# Designing a minibinder for a mannose-6-phosphate isomerase domain protein

The target was a mannose-6-phosphate isomerase type II C-terminal domain-containing protein.

Target sequence: MLIPDAWRKTPKHRSPWGYYQILTDMPDHRIRRIVVYPGQSLSYQRHFHRSEHWYVIQGYAAVIKNGIGYALSQGKAIDLPVECWHRISNQGKENLVFIEIQTGDNFSDNDIERAEDDYGRV

Starting binder: REELVAEVELASPDGKRRIRIRLRASSPPGSNVLRVGLDIELFDKDKGYRSLEVPNFKFVVDDDSESREVALSFIMNLMRRAVDRAAKRLR

Predicted starting complex, target first:
């Protein structure tokens, strides 16, 4: 007998820029679904104990990677090695949805260094 | 070949100070790289002319129209932020 949990909802971790959901959390990798609202962006940051891979599900992303901009549409991806400065922003009119695959041995907020990039986060 | 994408000039209420902001972009033939420059020029009736050196940057763009629209939107947002900062400075 099917018992729908009405589609048990993965918890959303909310911020003014959007939200994320943790899909997998294992000792050697973590996978998140990230939603960025129109006109919003995440902070410019880097990590010392993890790398990331971003795959765009929906919408359009402007990614700054070590000071270089990348325009990514649906189905495109970008690799973010350890210590790589990175930021993603949604310049479109719909939600930007992407999958983040983290690999490494530390996914805590303690492994985040933030900075202002040259492109004007005040 | 470089193209002027946008230009804005703002003046203080007394007209003694003006700031001109120009956004330039170029994409060499066959390249997937958009080179972007932002030029800021200041005119002060008493202190004279001065320009600010803003480093150019690169934007890698896939060969589809959506990627070009993303890059343009990002660049225009940089321009808008520069204009907002100039307006605050001139108040």
């Amino acid at each position: 007998m099917l018992i729908p949990d009405a589609w048990r909802k993965t918890p959303k971790h909310r911020s003014p820029w959007g939200y994320y959901q943790i899909l997998t959390d294992m000792p050697d990798h973590r996978i998140r679904r990230i939603v960025v609202y129109p006109g919003q962006s995440l902070s410019y940051q880097r990590h010392f104990h993890r790398s990331e891979h971003w795959y765009v599900i929906q919408g359009y992303a402007a990614v700054i990677k070590n000071g270089i901009g990348y325009a990514l549409s649906q189905g495109k991806a970008i690799d973010l090695p350890v210590e790589c400065w990175h930021r993603i922003s949604n310049q479109g009119k719909e939600n930007l949805v992407f999958i983040e695959i983290q690999t490494g041995d530390n996914f805590s907020d303690n492994d985040i260094e933030r900075a202002e990039d040259d492109y004007g986060r005040v | 070949r470089e193209e002027l994408v946008a230009e804005v000039e703002l003046a203080s209420p007394d007209g003694k100070r003006r700031i001109r902001i120009r956004l330039r972009a170029s994409s060499p033939p066959g390249s997937n790289v958009l080179r972007v420059g932002l030029d800021i020029e200041l005119f002060d009736k008493d202190k004279g002319y001065r320009s600010l050196e803003v480093p150019n940057f690169k934007f890698v763009v896939d060969d589809d129209s959506e990627s070009r629209e993303v890059a343009l939107s990002f660049i225009m947002n940089l321009m808008r932020r520069a204009v907002d900062r100039a307006a605050k400075r001139l108040r």

Everything we will see, structures and binding outcomes alike, was predicted by computer rather than measured.

## 1. F57P/E66Q/S73A

We began with F57P/E66Q/S73A, which was predicted to diminish binding. Binder F57, on strand 5, had rested against target Y119, while the helix residues E66 and S73 had met target Y60 and grazed Q91, respectively. The variant had no reliable placement on the target. Proline may have strained the strand, but the replacements were not separated.

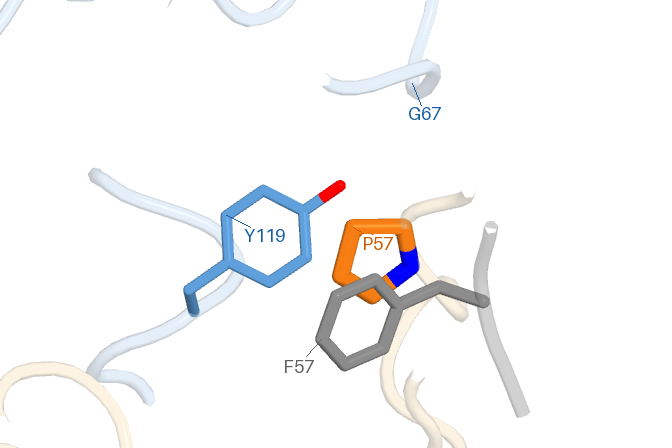
F57P near target G67 and Y119, with the old side chain gray, the new one orange and target residues blue. These views use one predicted model apiece and draw its polar contacts as dashes; a bond that most other predictions lack is treated as absent in the text.

## 2. F74Y

F74Y, in the binder's helix, was predicted to boost binding and became the baseline. The ring kept its packing against target A62, I64 and Q91, left Y119, and gained hydrogen bonds to D117 and, through backbone, to Q91. Tyrosine probably suited this spot because it adds a hydroxyl where a hydrophobic patch meets polar residues.

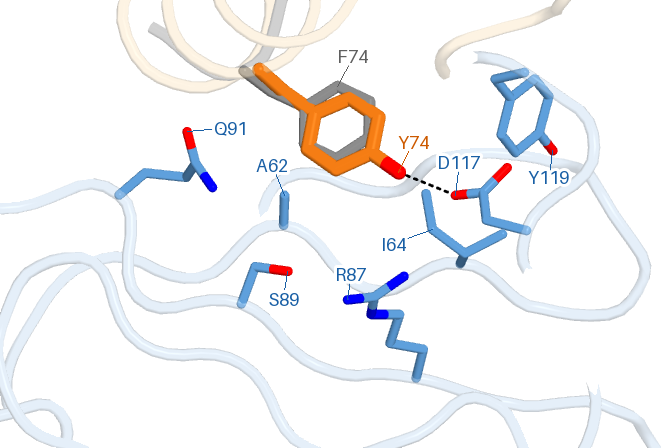
F74Y among target A62, I64, R87, S89, Q91, D117 and Y119.

## 3. S73Q

Next door, S73Q had a negative predicted effect. The binder's serine had hydrogen-bonded to target Q91, whereas glutamine only packed against it. Binder N77 picked up a bond to Q91, but V70 lost contact with that residue and Y74 lost its backbone bond. Perhaps the longer side chain crowded this corner.

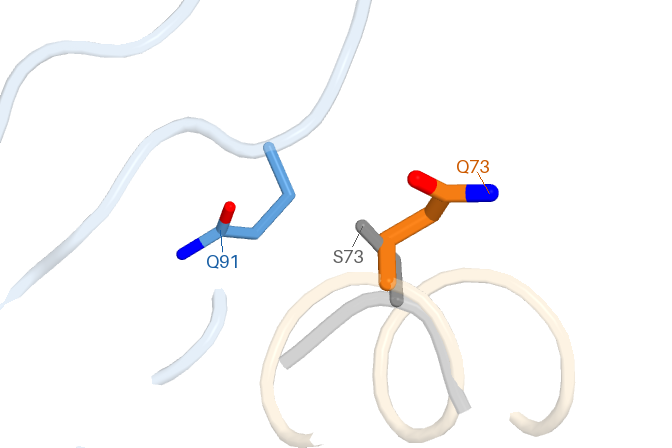
S73Q beside target Q91.

## 4. K58P/S73A/R85V

K58P/S73A/R85V was a poorer predicted binder. On strand 5, binder K58 had paired its backbone with target G69. In the helix, S73 had bonded to target Q91, and R85 had reached target G120, R121 and V122. No dependable pose emerged, leaving each replacement's share unclear.

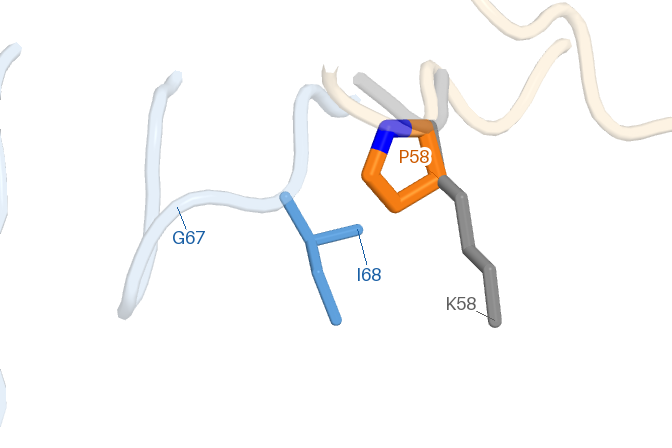
K58P near target G67 and I68.

## 5. K58P/N77S

K58P/N77S was predicted to be neutral, so the baseline stayed. Binder P58 kept the backbone bond to target G69 and touched I68, so proline could fit here. In the helix, S77 settled against target Q91, while binder V70 and S73 lost their contacts with it. Gains and losses may have cancelled.

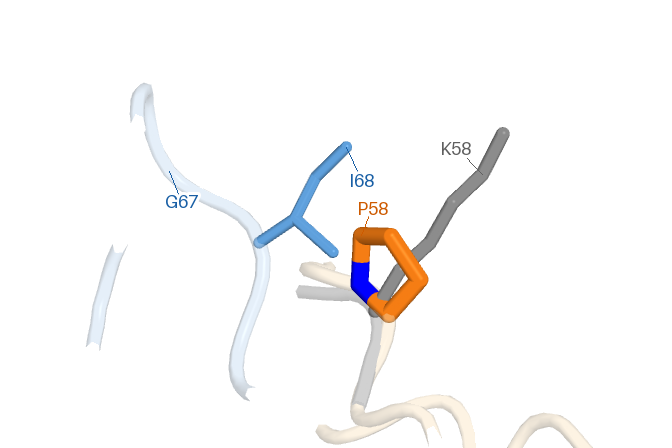
K58P alongside target G67 and I68.

## 6. Y74T/L78I

The helix replacements Y74T/L78I were predicted to be strongly deleterious. Binder Y74 had covered target A62, I64 and Q91, and L78 had leaned on Y119. The model now found no convincing complex. Threonine lacks the ring's reach, and both new residues branch near the backbone, which helices tend to disfavor; either could have mattered.

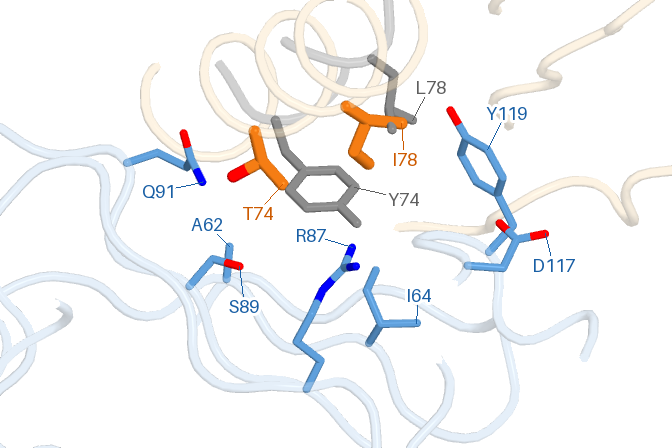
Y74T and L78I with target A62, I64, R87, S89, Q91, D117 and Y119.

## 7. L52M/K58G/F59Y

L52M/K58G/F59Y was predicted to diminish binding sharply. Binder L52, on strand 4, had made no lasting contact, but K58 had paired with target G69, and F59 had lain across A62, G69, Y70 and A71. The pose became uncertain. Glycine may have loosened the strand, or the added hydroxyl may have suited this largely nonpolar surface poorly.

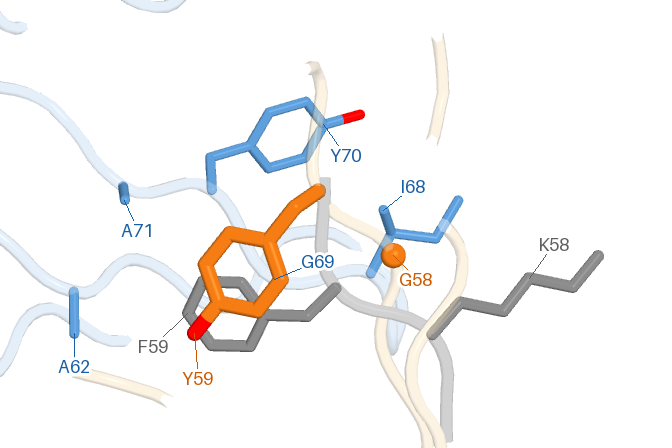
F59Y and K58G near target A62, I68, G69, Y70 and A71.

## 8. S67T/A82I

S67T/A82I, both in the helix, gave a far better predicted binder and the new baseline. Where binder S67 had just brushed target A71, threonine packed against Y60, A71, L72 and S73. Binder position 82 switched from target V122 to Y119.

The binder's loop also changed partners: D62 traded a salt bridge with target K76 for hydrogen bonds to target S73, and D64 bonded to target Y60 in place of binder E66. Binder Y74 lost its backbone bond to Q91. Threonine's extra methyl plausibly filled a gap, though we cannot divide the credit between the replacements.

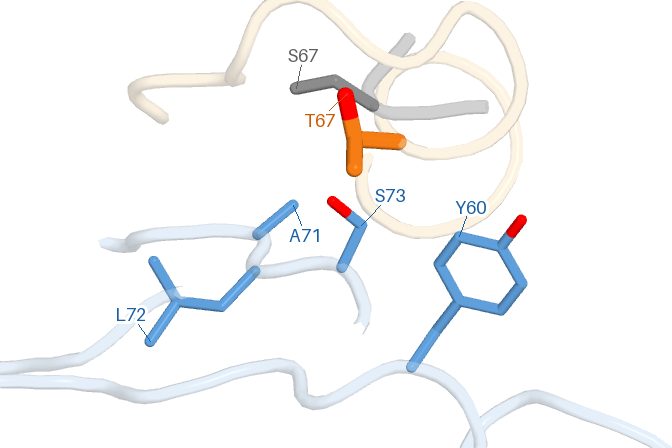
S67T against target Y60, A71, L72 and S73.

## 9. F59V/V61M

For F59V/V61M, the predicted effect was strongly negative. Binder F59 had spanned target A62, I64 and G69 through A71, whereas V61, in the following loop, had scarcely reached A71. The variant could not be placed with confidence. Valine was probably too small to stand in for the ring, although methionine may have contributed.

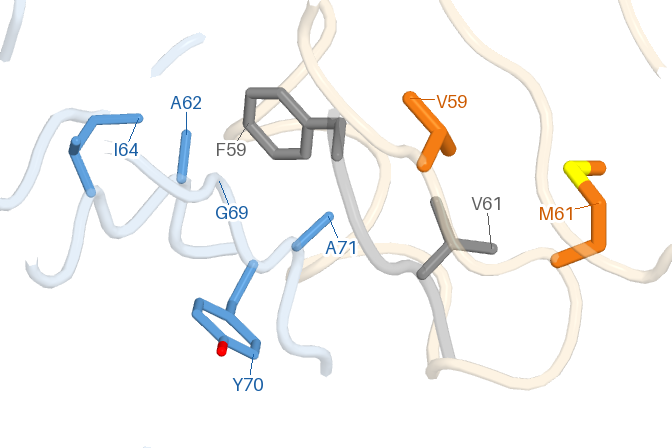
F59V and V61M, overlaid on the earlier design's pose, with target A62, I64, G69, Y70 and A71.

## 10. F59R

F59R alone was predicted to be highly deleterious. Arginine put a flexible, charged side chain where the binder's ring had covered that same patch, and no clear pose remained. This isolated position 59 and suggested that it needs a nonpolar ring.

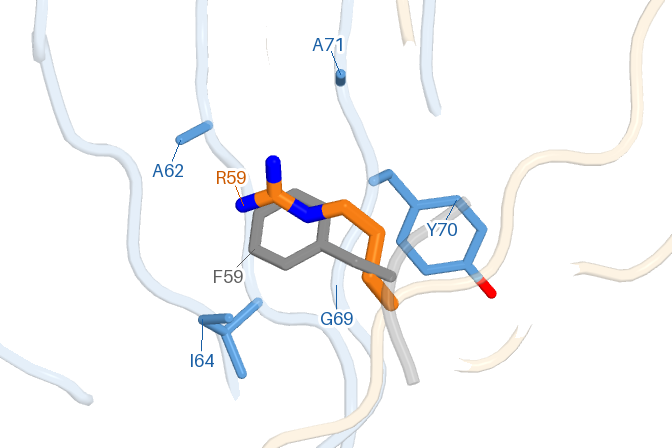
F59R with target A62, I64, G69, Y70 and A71.

## 11. V5E/R35Y/S73G

V5E/R35Y/S73G was predicted to be beneficial and was carried forward as the baseline. Binder positions 5 and 35, on strands 1 and 3, had no steady contact before or after. Glycine at 73 only grazed target Q91, where serine had packed. These contacts did not explain the gain.

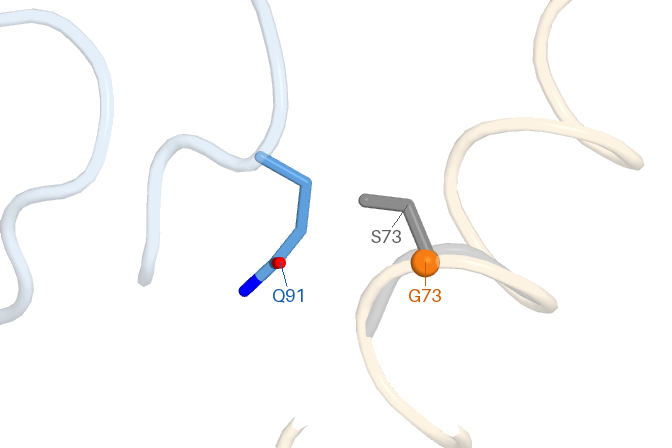
S73G next to target Q91.

## 12. L38Q/V60A

L38Q/V60A was a much poorer predicted binder. On strand 3, binder Q38 newly touched target Y119. On strand 5, A60 kept valine's backbone bonds to target G69 and A71 and its contact with Y70. Despite new polar contacts from the helix, binder F59 lost target I64, D63 lost K76, and D64 lost Y60. Alanine, a weaker strand former, may have unsettled the strand and loop, but it was not tried alone.

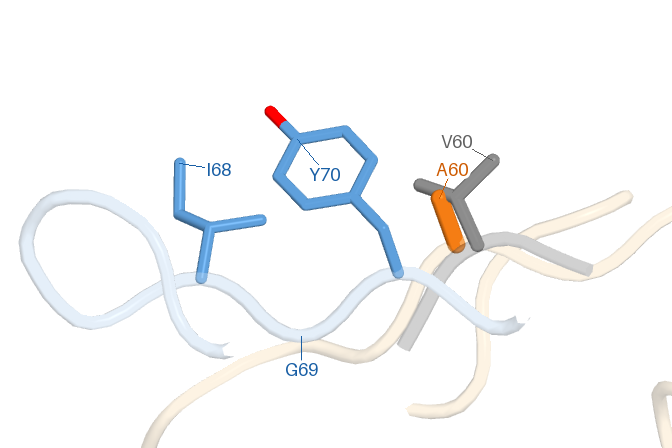
V60A near target I68, G69 and Y70.

## 13. N77S

By itself, N77S left predicted binding essentially unchanged and was not kept. Both side chains at this helix position only skimmed target Q91, so little seemed to depend on them. Binder R81 gained a salt bridge with target D117, while V70 lost Q91.

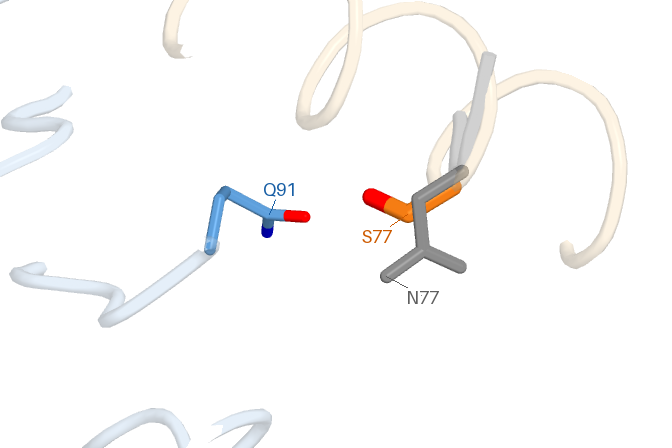
N77S beside target Q91.

## 14. V70L/R81Y

V70L/R81Y, in the helix, was predicted to diminish binding greatly. Binder V70 had nestled among target Y60, A62, A71 and Q91. Binder R81 had formed a salt bridge with target D118, despite the like charge of target R87 nearby. No trustworthy pose survived. Leucine may have overfilled its space, or the lost charge may have mattered.

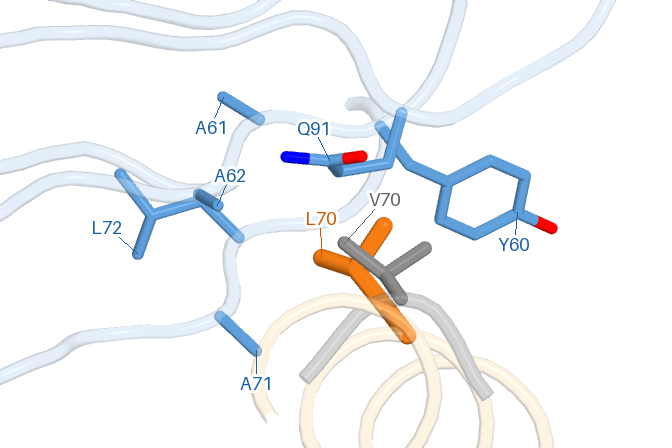
V70L among target Y60, A61, A62, A71, L72 and Q91.

## 15. L38T

The predicted effect of L38T was negligible, and the baseline stood. Neither leucine nor threonine on the binder's strand 3 made steady contact with the target, which probably explains the tolerance.

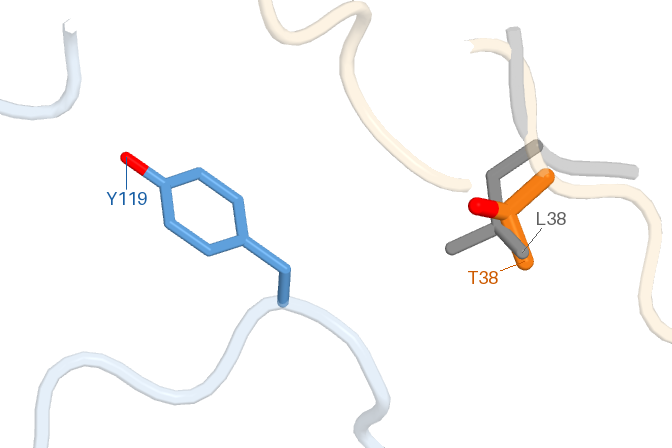
L38T with target Y119.

## 16. K58P/I75N/R85V

K58P/I75N/R85V was predicted to be severely deleterious. Binder P58 still paired with target G69 but lost I68, and V85 gave up arginine's salt bridge with target D117. The binder's loop aspartates also lost bonds to target S73, K76 and Y60. Helix position 75 made no steady contact either way, though a polar asparagine there might have disturbed the binder's own core.

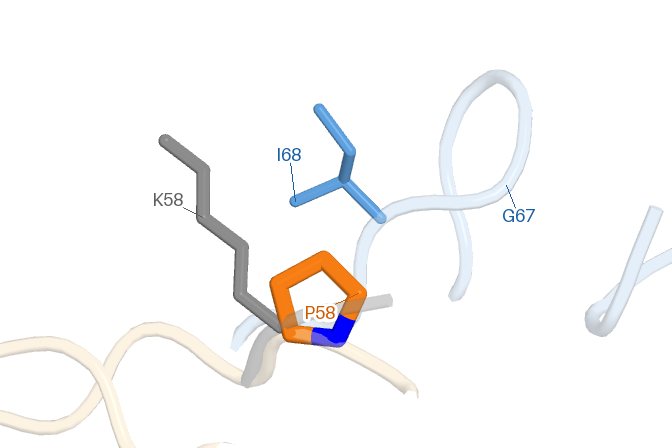
K58P close to target G67 and I68.

## 17. F57P/K58P/L78V

F57P/K58P/L78V was a poorer predicted binder. Binder P57 gained packing on target G67, I68 and Y119, plus a backbone hydrogen bond to Y119. P58 kept target G69 but lost I68, and V78 still met Y119. The contacts did not account for the decline, though consecutive prolines may have distorted the strand.

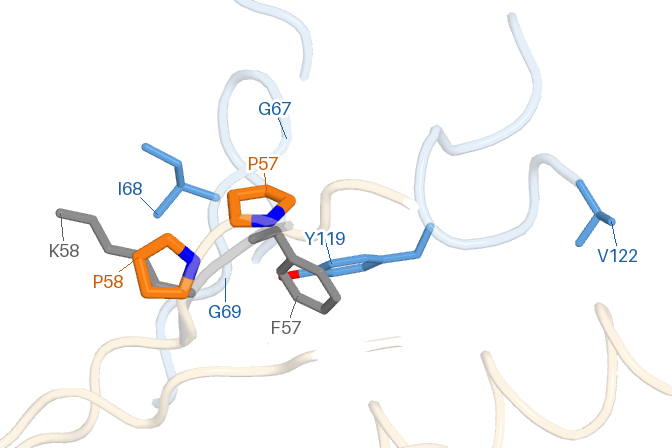
F57P and K58P with target G67, I68, G69, Y119 and V122.

## What the predictions favor

The best design was variant 11, a far better predicted binder than the start. It carried V5E/R35Y/S67T/S73G/F74Y/A82I.

Final binder: REELEAEVELASPDGKRRIRIRLRASSPPGSNVLYVGLDIELFDKDKGYRSLEVPNFKFVVDDDSETREVALGYIMNLMRRIVDRAAKRLR

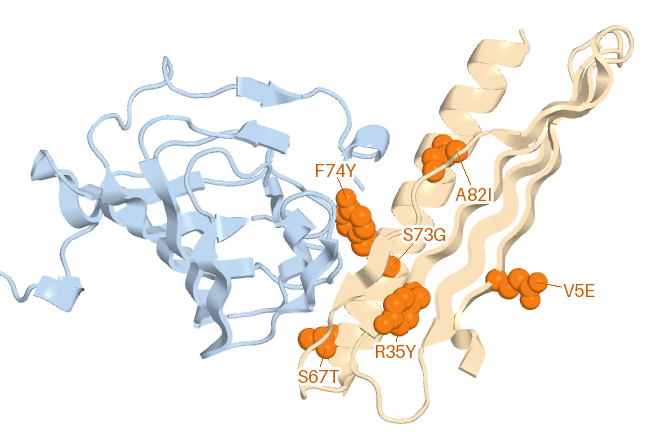
The final complex, with the target pale blue, the binder pale orange and side chains changed from the start as orange spheres.

So what does this target want? The predictions favor a binder strand whose residues 58 and 60 pair through their backbones with target G69 and A71. Between them, phenylalanine at 59 covers the patch around target A62 and I64.

Beside that strand, they favor a helix with compact T67 and V70 against target Y60 and A71, and L78 against Y119. Tyrosine at 74 both packs and offers a hydrogen bond, in the final model to target D118. At the edges, binder aspartates 62 to 64 meet target S73, K76 and Y60, while arginines 81 and 85 pair with target D118 and D117.

The clearest things to avoid are arginine at 59 and glutamine at 73. Variants that shrank 59, 60 or 74, enlarged 70, put proline at 57 or removed either helix arginine also had weaker predicted binding, but those warnings come only from combined replacements.